User: My target is a SnoaL-like domain-containing protein: MIDREALERLDDARLAAWDTHRIDAFVDLLADDFVLRDTTVGAPITTRAGAREYVEAWLTALPDMRIRRTSRLVDDDDGAVAAEVEFTGTHTGPMAVGSTQVPPTGRTVVGRGAYFARVKDGRFVELSIHPDLAGIMTQLDLMP

The starting design is an antibody Fv: VH: QVQLQESGPGLVKPSQTLSLTCSFSGFSLTASGIAVGWIRQPSGKGLEWLAYILKDGFKRYNPSLKSRLTISKDTSKNQVSLKITSVTAADTAVYFCARAELGTADYWGQGTLVTVSS VL: DIQMTQSTSSLSASVGDRVTITCRASQRIYKFLAWYQQKPGKAVKLLIYYADKLQSGVPSRFSGSGSGTDYTLTISSLQQEDFATYFCQQLASLTYTFGQGTKLEIK

Predicted complex (target, then binder):
Amino acid sequence: MIDREALERLDDARLAAWDTHRIDAFVDLLADDFVLRDTTVGAPITTRAGAREYVEAWLTALPDMRIRRTSRLVDDDDGAVAAEVEFTGTHTGPMAVGSTQVPPTGRTVVGRGAYFARVKDGRFVELSIHPDLAGIMTQLDLMP
Amino acid sequence: QVQLQESGPGLVKPSQTLSLTCSFSGFSLTASGIAVGWIRQPSGKGLEWLAYILKDGFKRYNPSLKSRLTISKDTSKNQVSLKITSVTAADTAVYFCARAELGTADYWGQGTLVTVSS
Amino acid sequence: DIQMTQSTSSLSASVGDRVTITCRASQRIYKFLAWYQQKPGKAVKLLIYYADKLQSGVPSRFSGSGSGTDYTLTISSLQQEDFATYFCQQLASLTYTFGQGTKLEIK
Repeated sequence: MIDREALERLDDARLAAWDTHRIDAFVDLLADDFVLRDTTVGAPITTRAGAREYVEAWLTALPDMRIRRTSRLVDDDDGAVAAEVEFTGTHTGPMAVGSTQVPPTGRTVVGRGAYFARVKDGRFVELSIHPDLAGIMTQLDLMP
Repeated sequence: QVQLQESGPGLVKPSQTLSLTCSFSGFSLTASGIAVGWIRQPSGKGLEWLAYILKDGFKRYNPSLKSRLTISKDTSKNQVSLKITSVTAADTAVYFCARAELGTADYWGQGTLVTVSS
Repeated sequence: DIQMTQSTSSLSASVGDRVTITCRASQRIYKFLAWYQQKPGKAVKLLIYYADKLQSGVPSRFSGSGSGTDYTLTISSLQQEDFATYFCQQLASLTYTFGQGTKLEIK
């Protein structure tokens, strides 16, 4: 059991690592046995090297990315957080979406998404990320 | 059957505005990820992209020339136009129109020579 | 900005030769590279995209390879119609920079 304020501080630190592009700070918050899922990625990520590559891919596509939380639900009994986010960036680098490789478009993206996180022993053991991919692709003019 | 054809003035005097039109067939500028744009090549030199435009009016310009370039489209006529203001001898080149899909120019016109000379 | 260098500006070869043309980027471009063929009086033709994918309608004697900063275009058995200038282009940044070109002359 983790107290609510400690859980909120861990989740704030995780999001701040993304917002400030501190990849090592994000990876350091993951437990040794963590599982990271993103619905735009075909397989779960279970290694620190994989988690680093995951963040790097987002920052390669959107080097000026900013991200903020827009809502949050906390379950301190289970060490769990569910939240909505908004992120912004300019598509100035290569982006991989599944098996598709997209050259930079120069378009500005305002993306939305949700995440679910679970903490155990002061580290994230589960992180499930749900970007609104259809919204991103529409803004890049890649939807049919 | 995709075809693009450039038309332009051939000869332009310094300080005037250069106007180019690309007429294309075999596709329309109505599909996602498809752009029409302009690339130029001075004699004996390399290729330099200038500008492109998409169906929703999104445009990109070469930053070194941006203040002098205007790209526009007429979707119903399958035409894309480029204007370059305040031309100098450095603007003498063959000008190509091209269709690009995801940034890669997959169809090109034959090019039109524009000479800037007094 | 990403600079694209084709170190050879002109190259001579005979029909039937295997020819390679090289292109180097000033930084990693993640295989976002295209190859084009330019002949006098004709429209430029796309040959290869994403470093190694053959454009539809292009003869199979053309191939591309490379990763990181170093990329090549190969013509496995040179034909008379392959006399042309060949350009690479990066698509990893918004400048979409071209190489200077390599003119292939057939003996």

How does it sit?

Model: All structures and binding changes here are predictions, not measurements. Antibody residues are marked VH or VL and numbered sequentially along each chain.

VH S32 and G33 hydrogen-bond to target D141, which forms a salt bridge with VH K55. VH D56 pairs with target R107, and VH F58 rests against target G106 and R107. VL F32, Y50, L91 and L94 together cover target T92, P94 and Q101 through G106, while VL Y96 hydrogen-bonds to the backbone of target P104.

User: How does VH G33L with VL F32R stack up against the start?

Model: Far behind in predicted binding, with no reliable placement on the target. Leucine may crowd the backbone bond to target D141, and arginine may poorly suit nonpolar target P94, V102 and P103.

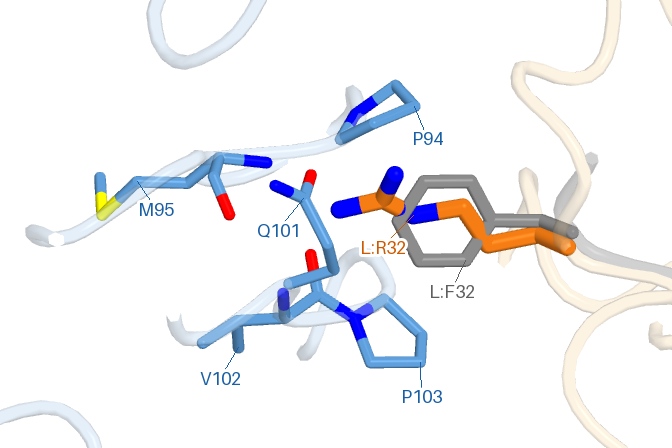
VL F32R is laid onto the earlier pose near target P94, V102 and P103, with the old side chain gray, the new orange and target residues blue. These views use one predicted model apiece and draw its polar contacts as dashes; the discussion ignores those that don't recur across predictions.

User: Is VH D56T with VH F58Q a gain-of-binding variant?

Model: No, it is predicted to lose heavily, and its position becomes uncertain. Target R107 is left without both its charge partner and its neighboring ring, which probably loosens that edge.

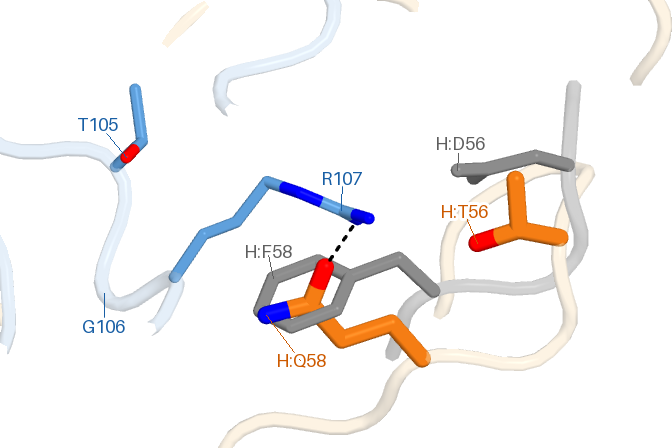
VH F58Q and D56T appear with target T105, G106 and R107.

User: Is VH G33Y with VL L94S an upgrade or a downgrade?

Model: A large predicted downgrade, without a convincing complex. Tyrosine may not fit where glycine meets target D141, and serine lacks leucine's nonpolar reach across target T92 and P104 through G106.

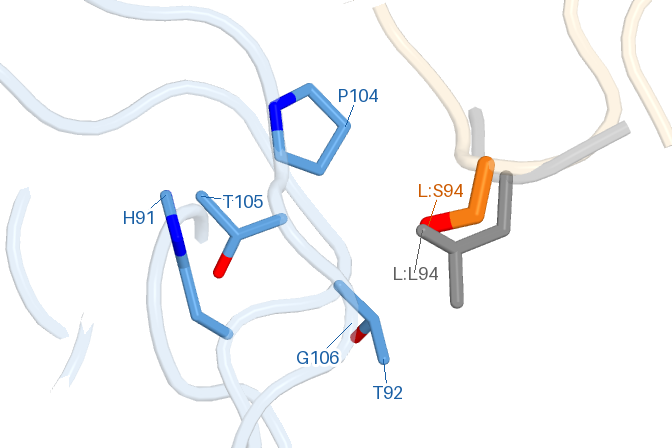
VL L94S is shown beside target T92, P104 and G106.

User: How does VH L102R with VL A92I compare?

Model: It is modelled far behind, with no dependable docking. The leucine only grazes target P103 and L142, and the alanine target P94 and its neighbors, but light contact need not mean room for charge or branching.

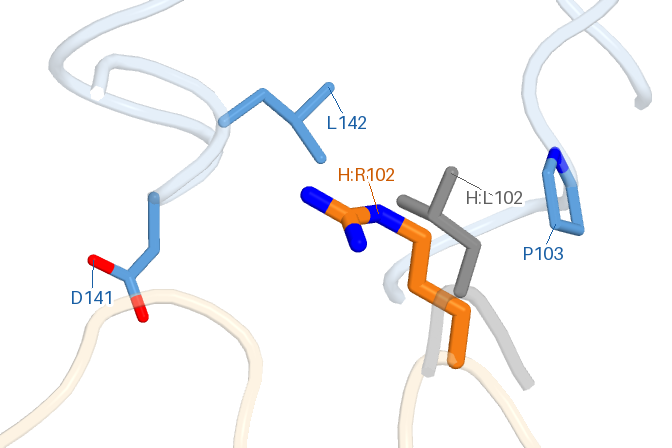
VH L102R appears near target P103, D141 and L142.

User: Does VH D56E with VL L94Y gain binding?

Model: No, predicted binding drops sharply and the arrangement is unresolved. Glutamate keeps the charge but may overshoot target R107, while tyrosine may be too bulky for leucine's spot by target P104.

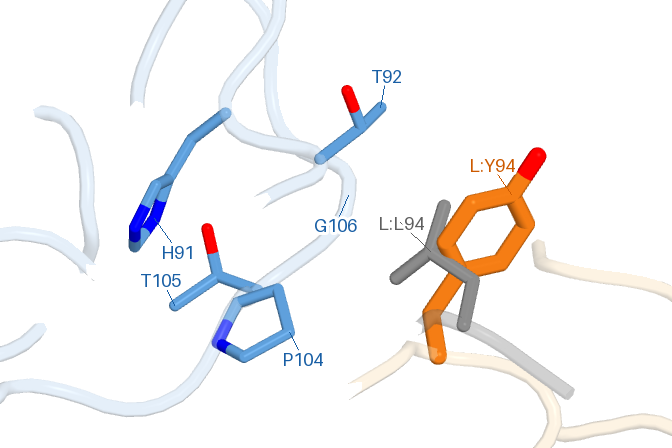
VL L94Y is drawn with target T92, P104 and G106.

User: Upgrade or downgrade for VH S32N with VL A92V?

Model: A steep computed downgrade. Asparagine keeps the backbone bond to target M143 but loses the hydrogen bond to target D141 and contact with L142. The VH K55 salt bridge also goes, as does VL packing against target Q101 and T92, and valine adds little.

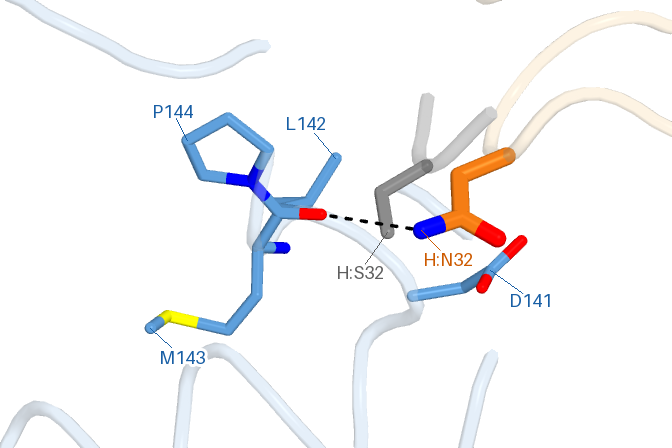
VH S32N sits beside target D141, L142 and M143.

User: Where does VL S93F with VL Y96M stand against the current lead?

Model: Behind it, by prediction. Methionine cannot replace the tyrosine hydroxyl's bond to the target P104 backbone, and phenylalanine only brushes that proline. VL L94 also loses target T105.

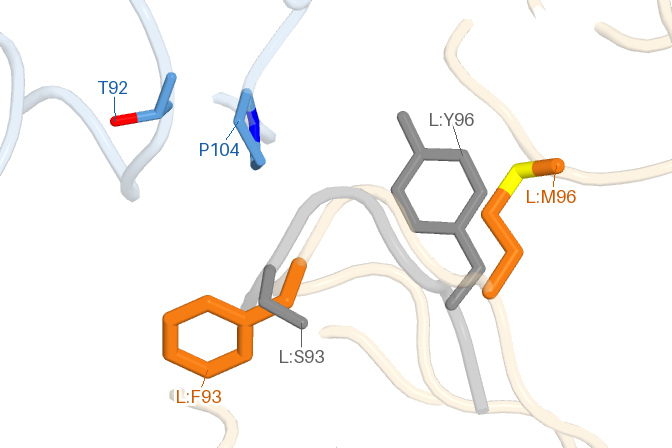
VL S93F and Y96M appear with target T92 and P104.

User: Should VH L54Y with VL A92Y count as a gain?

Model: No, predicted binding is about neutral. VH Y54 stays as peripheral as the leucine. VL Y92 settles against target P94, but VL Y96 loses its bond to target P104, so the effects may cancel. The start remains the current lead.

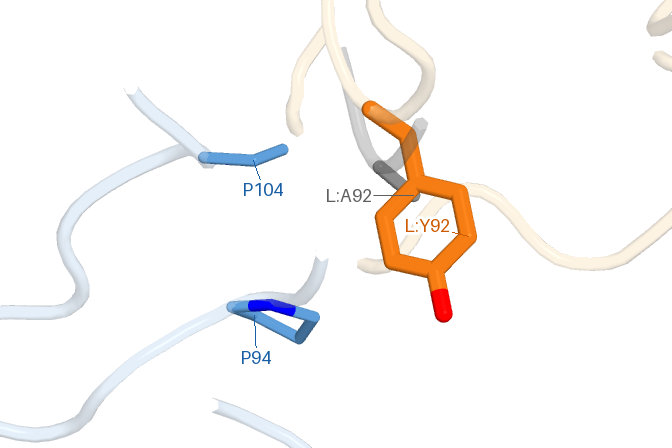
VL A92Y is shown with target P94 and P104.

User: Is VH S32V with VL L91D a step up or down?

Model: A long step down in the model, which finds no trustworthy fit. Valine lacks the hydroxyl that bonds to target D141, and aspartate puts charge where leucine covers target P103. Either could be responsible.

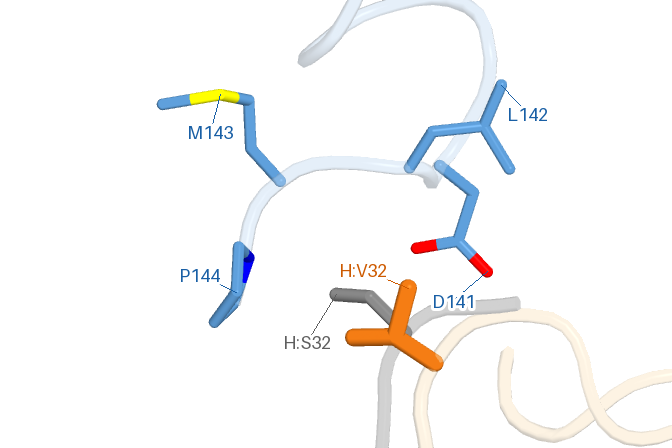
VH S32V appears near target D141, L142 and M143.

User: How does VH G103Q with VL Y96F stack up?

Model: Ahead in predicted binding, so it becomes the current lead. Where glycine makes no lasting contact, glutamine lies against target P103 and hydrogen-bonds to the P104 backbone, apparently taking over the job that VL F96 cannot do without a hydroxyl. VL Y50 gains a bond to target Q101, while VL L94 loses target T105.

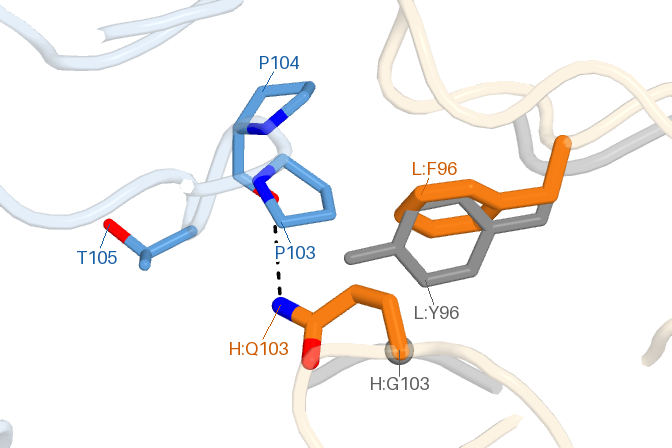
VH G103Q and VL Y96F are drawn with target P103, P104 and T105.

User: Is VH R60L with VH L102I a gain-of-binding variant?

Model: Yes, it is predicted to gain, and both substitutions carry forward. Glancing contacts become close packing: leucine against target T105, isoleucine against target V102, P103 and L142. VH Q103 adds a bond to the target P103 backbone, though VL Y50 loses its new one. A snugger nonpolar fit plausibly explains the gain.

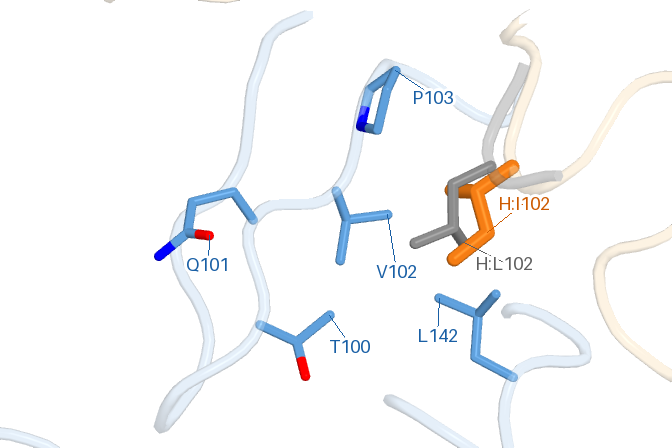
VH L102I appears among target V102, P103 and L142.

User: Is VH I102V with VL A92M an upgrade or a downgrade?

Model: A predicted downgrade. The shorter valine no longer reaches target V102. Methionine contacts target P94, as alanine does in the current lead, while VL Y30 loses target T60 and P94, perhaps through crowding.

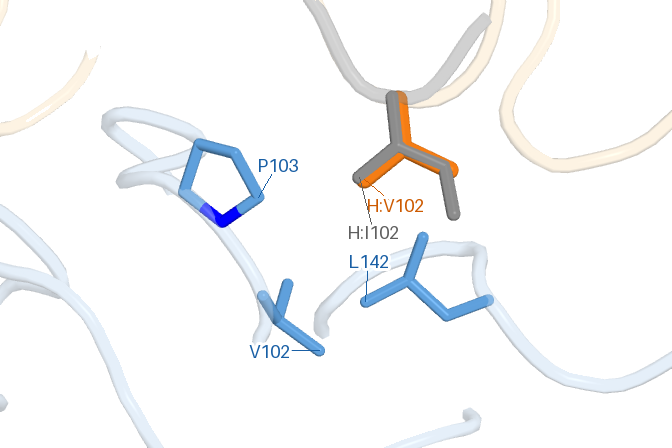
VH I102V is shown with target V102, P103 and L142.

User: How does VH I102R with VL L94H compare with the current lead?

Model: It is computed to trail. Arginine retains target L142 but loses V102 and P103; histidine retains target T92 but loses P104 and G106. These more polar side chains seem to cover the loop less well.

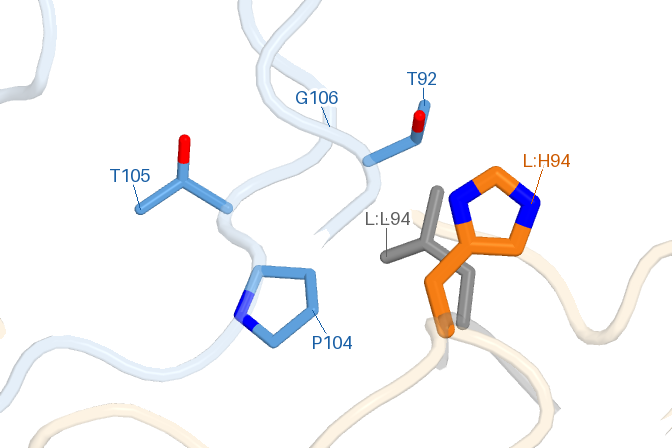
VL L94H appears beside target T92, P104 and G106.

User: Does VH S32E with VH D56W gain binding?

Model: No, a large loss is predicted, with no clear binding position. Glutamate may repel target D141, to which serine hydrogen-bonds, and tryptophan cannot keep the salt bridge to target R107.

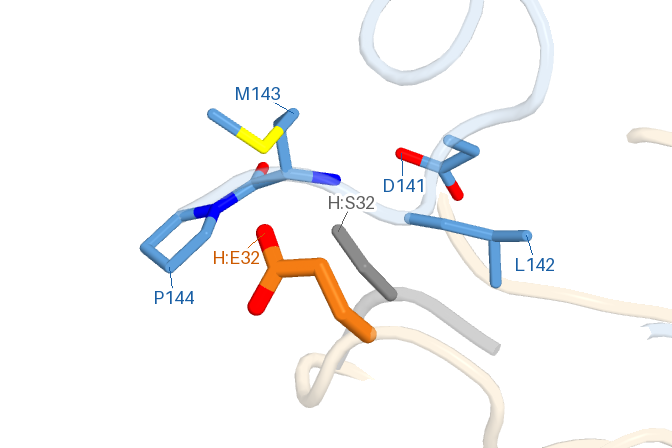
VH S32E is drawn near target D141, L142 and M143.

User: Upgrade or downgrade for VH L54D with VH F58Y?

Model: Neither; this round is a predicted sideways move, and the current lead stays. Aspartate turns a faint contact with target R107 into a salt bridge, but VH D56 loses its own, and the new charge lies near acidic target D141. Tyrosine adds backbone bonds to target T105 through R107, while VH I102 loses target P103. The trades appear to balance.

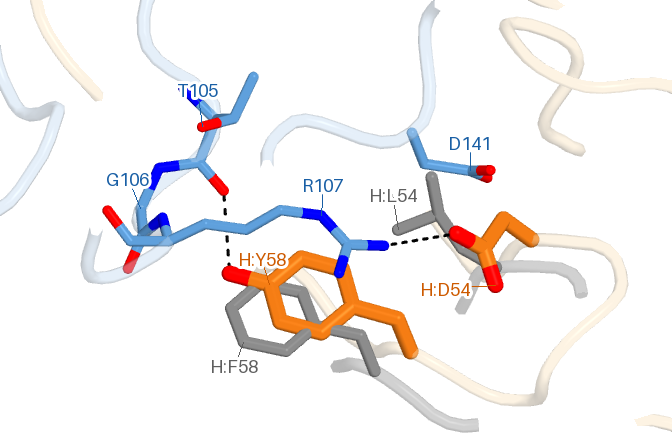
VH F58Y and L54D appear with target T105, G106, R107 and D141.

User: How does VH K55R with VL F32L stack up?

Model: Ahead by prediction, making it the current lead. Arginine keeps the salt bridge to target D141, and leucine covers the same residues as phenylalanine. VL Y30 gains target Q101 and VL Y50 gains target P103, but VH S32 and Q103 each give up hydrogen bonding, and VH S32 leaves target L142. The contacts do not clearly explain the gain.

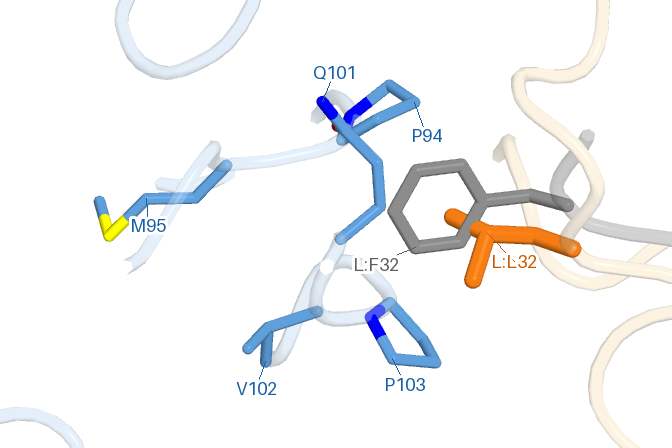
VL F32L is shown with target P94, Q101, V102 and P103.

User: Should VH I102S with VL S93H be considered a gain?

Model: No, predicted binding falls steeply. Serine loses target L142 and only skims P103, while histidine stays marginal. VL F96 gains packing against target P104, but VH G33 loses its backbone bond to target D141 and VH Q103 its packing against target P103. Removing nonpolar bulk may unsettle these neighbors.

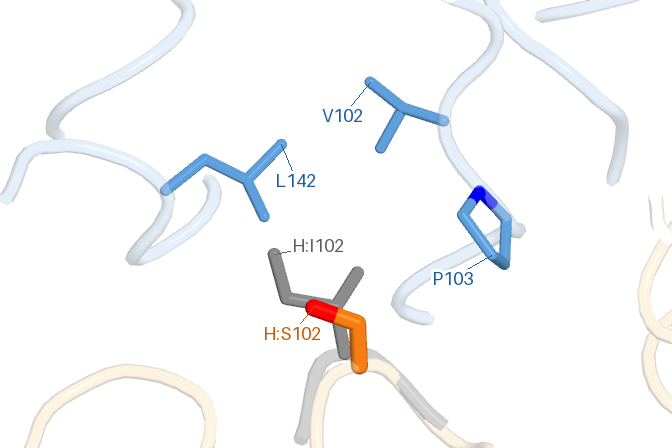
VH I102S appears beside target V102, P103 and L142.

User: Which design is best overall?

Model: The one carrying VH K55R, R60L, L102I and G103Q with VL F32L and Y96F. It has a confidently modelled interface and is predicted to bind far better than the start: VH: QVQLQESGPGLVKPSQTLSLTCSFSGFSLTASGIAVGWIRQPSGKGLEWLAYILRDGFKLYNPSLKSRLTISKDTSKNQVSLKITSVTAADTAVYFCARAEIQTADYWGQGTLVTVSS VL: DIQMTQSTSSLSASVGDRVTITCRASQRIYKLLAWYQQKPGKAVKLLIYYADKLQSGVPSRFSGSGSGTDYTLTISSLQQEDFATYFCQQLASLTFTFGQGTKLEIK

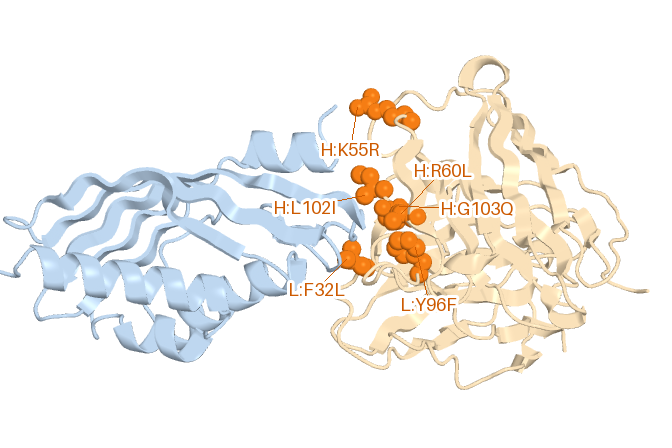
The final complex shows the target in pale blue and the binder in pale orange, with side chains that differ from the start as orange spheres.

User: What does this target want from a binder?

Model: Substitutions come in pairs throughout, so individual preferences are inferred. The predictions favor nonpolar coverage of the target's proline-rich surface around P94, P103 and P104: leucines at VL 32, 91 and 94 and VH 60, and isoleucine at VH 102 spanning target P103 and L142. They also favor a hydrogen-bond donor for the target P104 backbone, supplied by VH Q103 alongside VL F96.

At target D141, they favor small VH S32 and G33 with a positive charge at VH 55. At target R107, they favor a nearby aspartate and an aromatic ring at VH 58.

They disfavor variants that enlarge VH 32 or 33, put a shorter or charged side chain at VH 102, add charge at VL 32 or 91, or replace VH D56 or VL L94.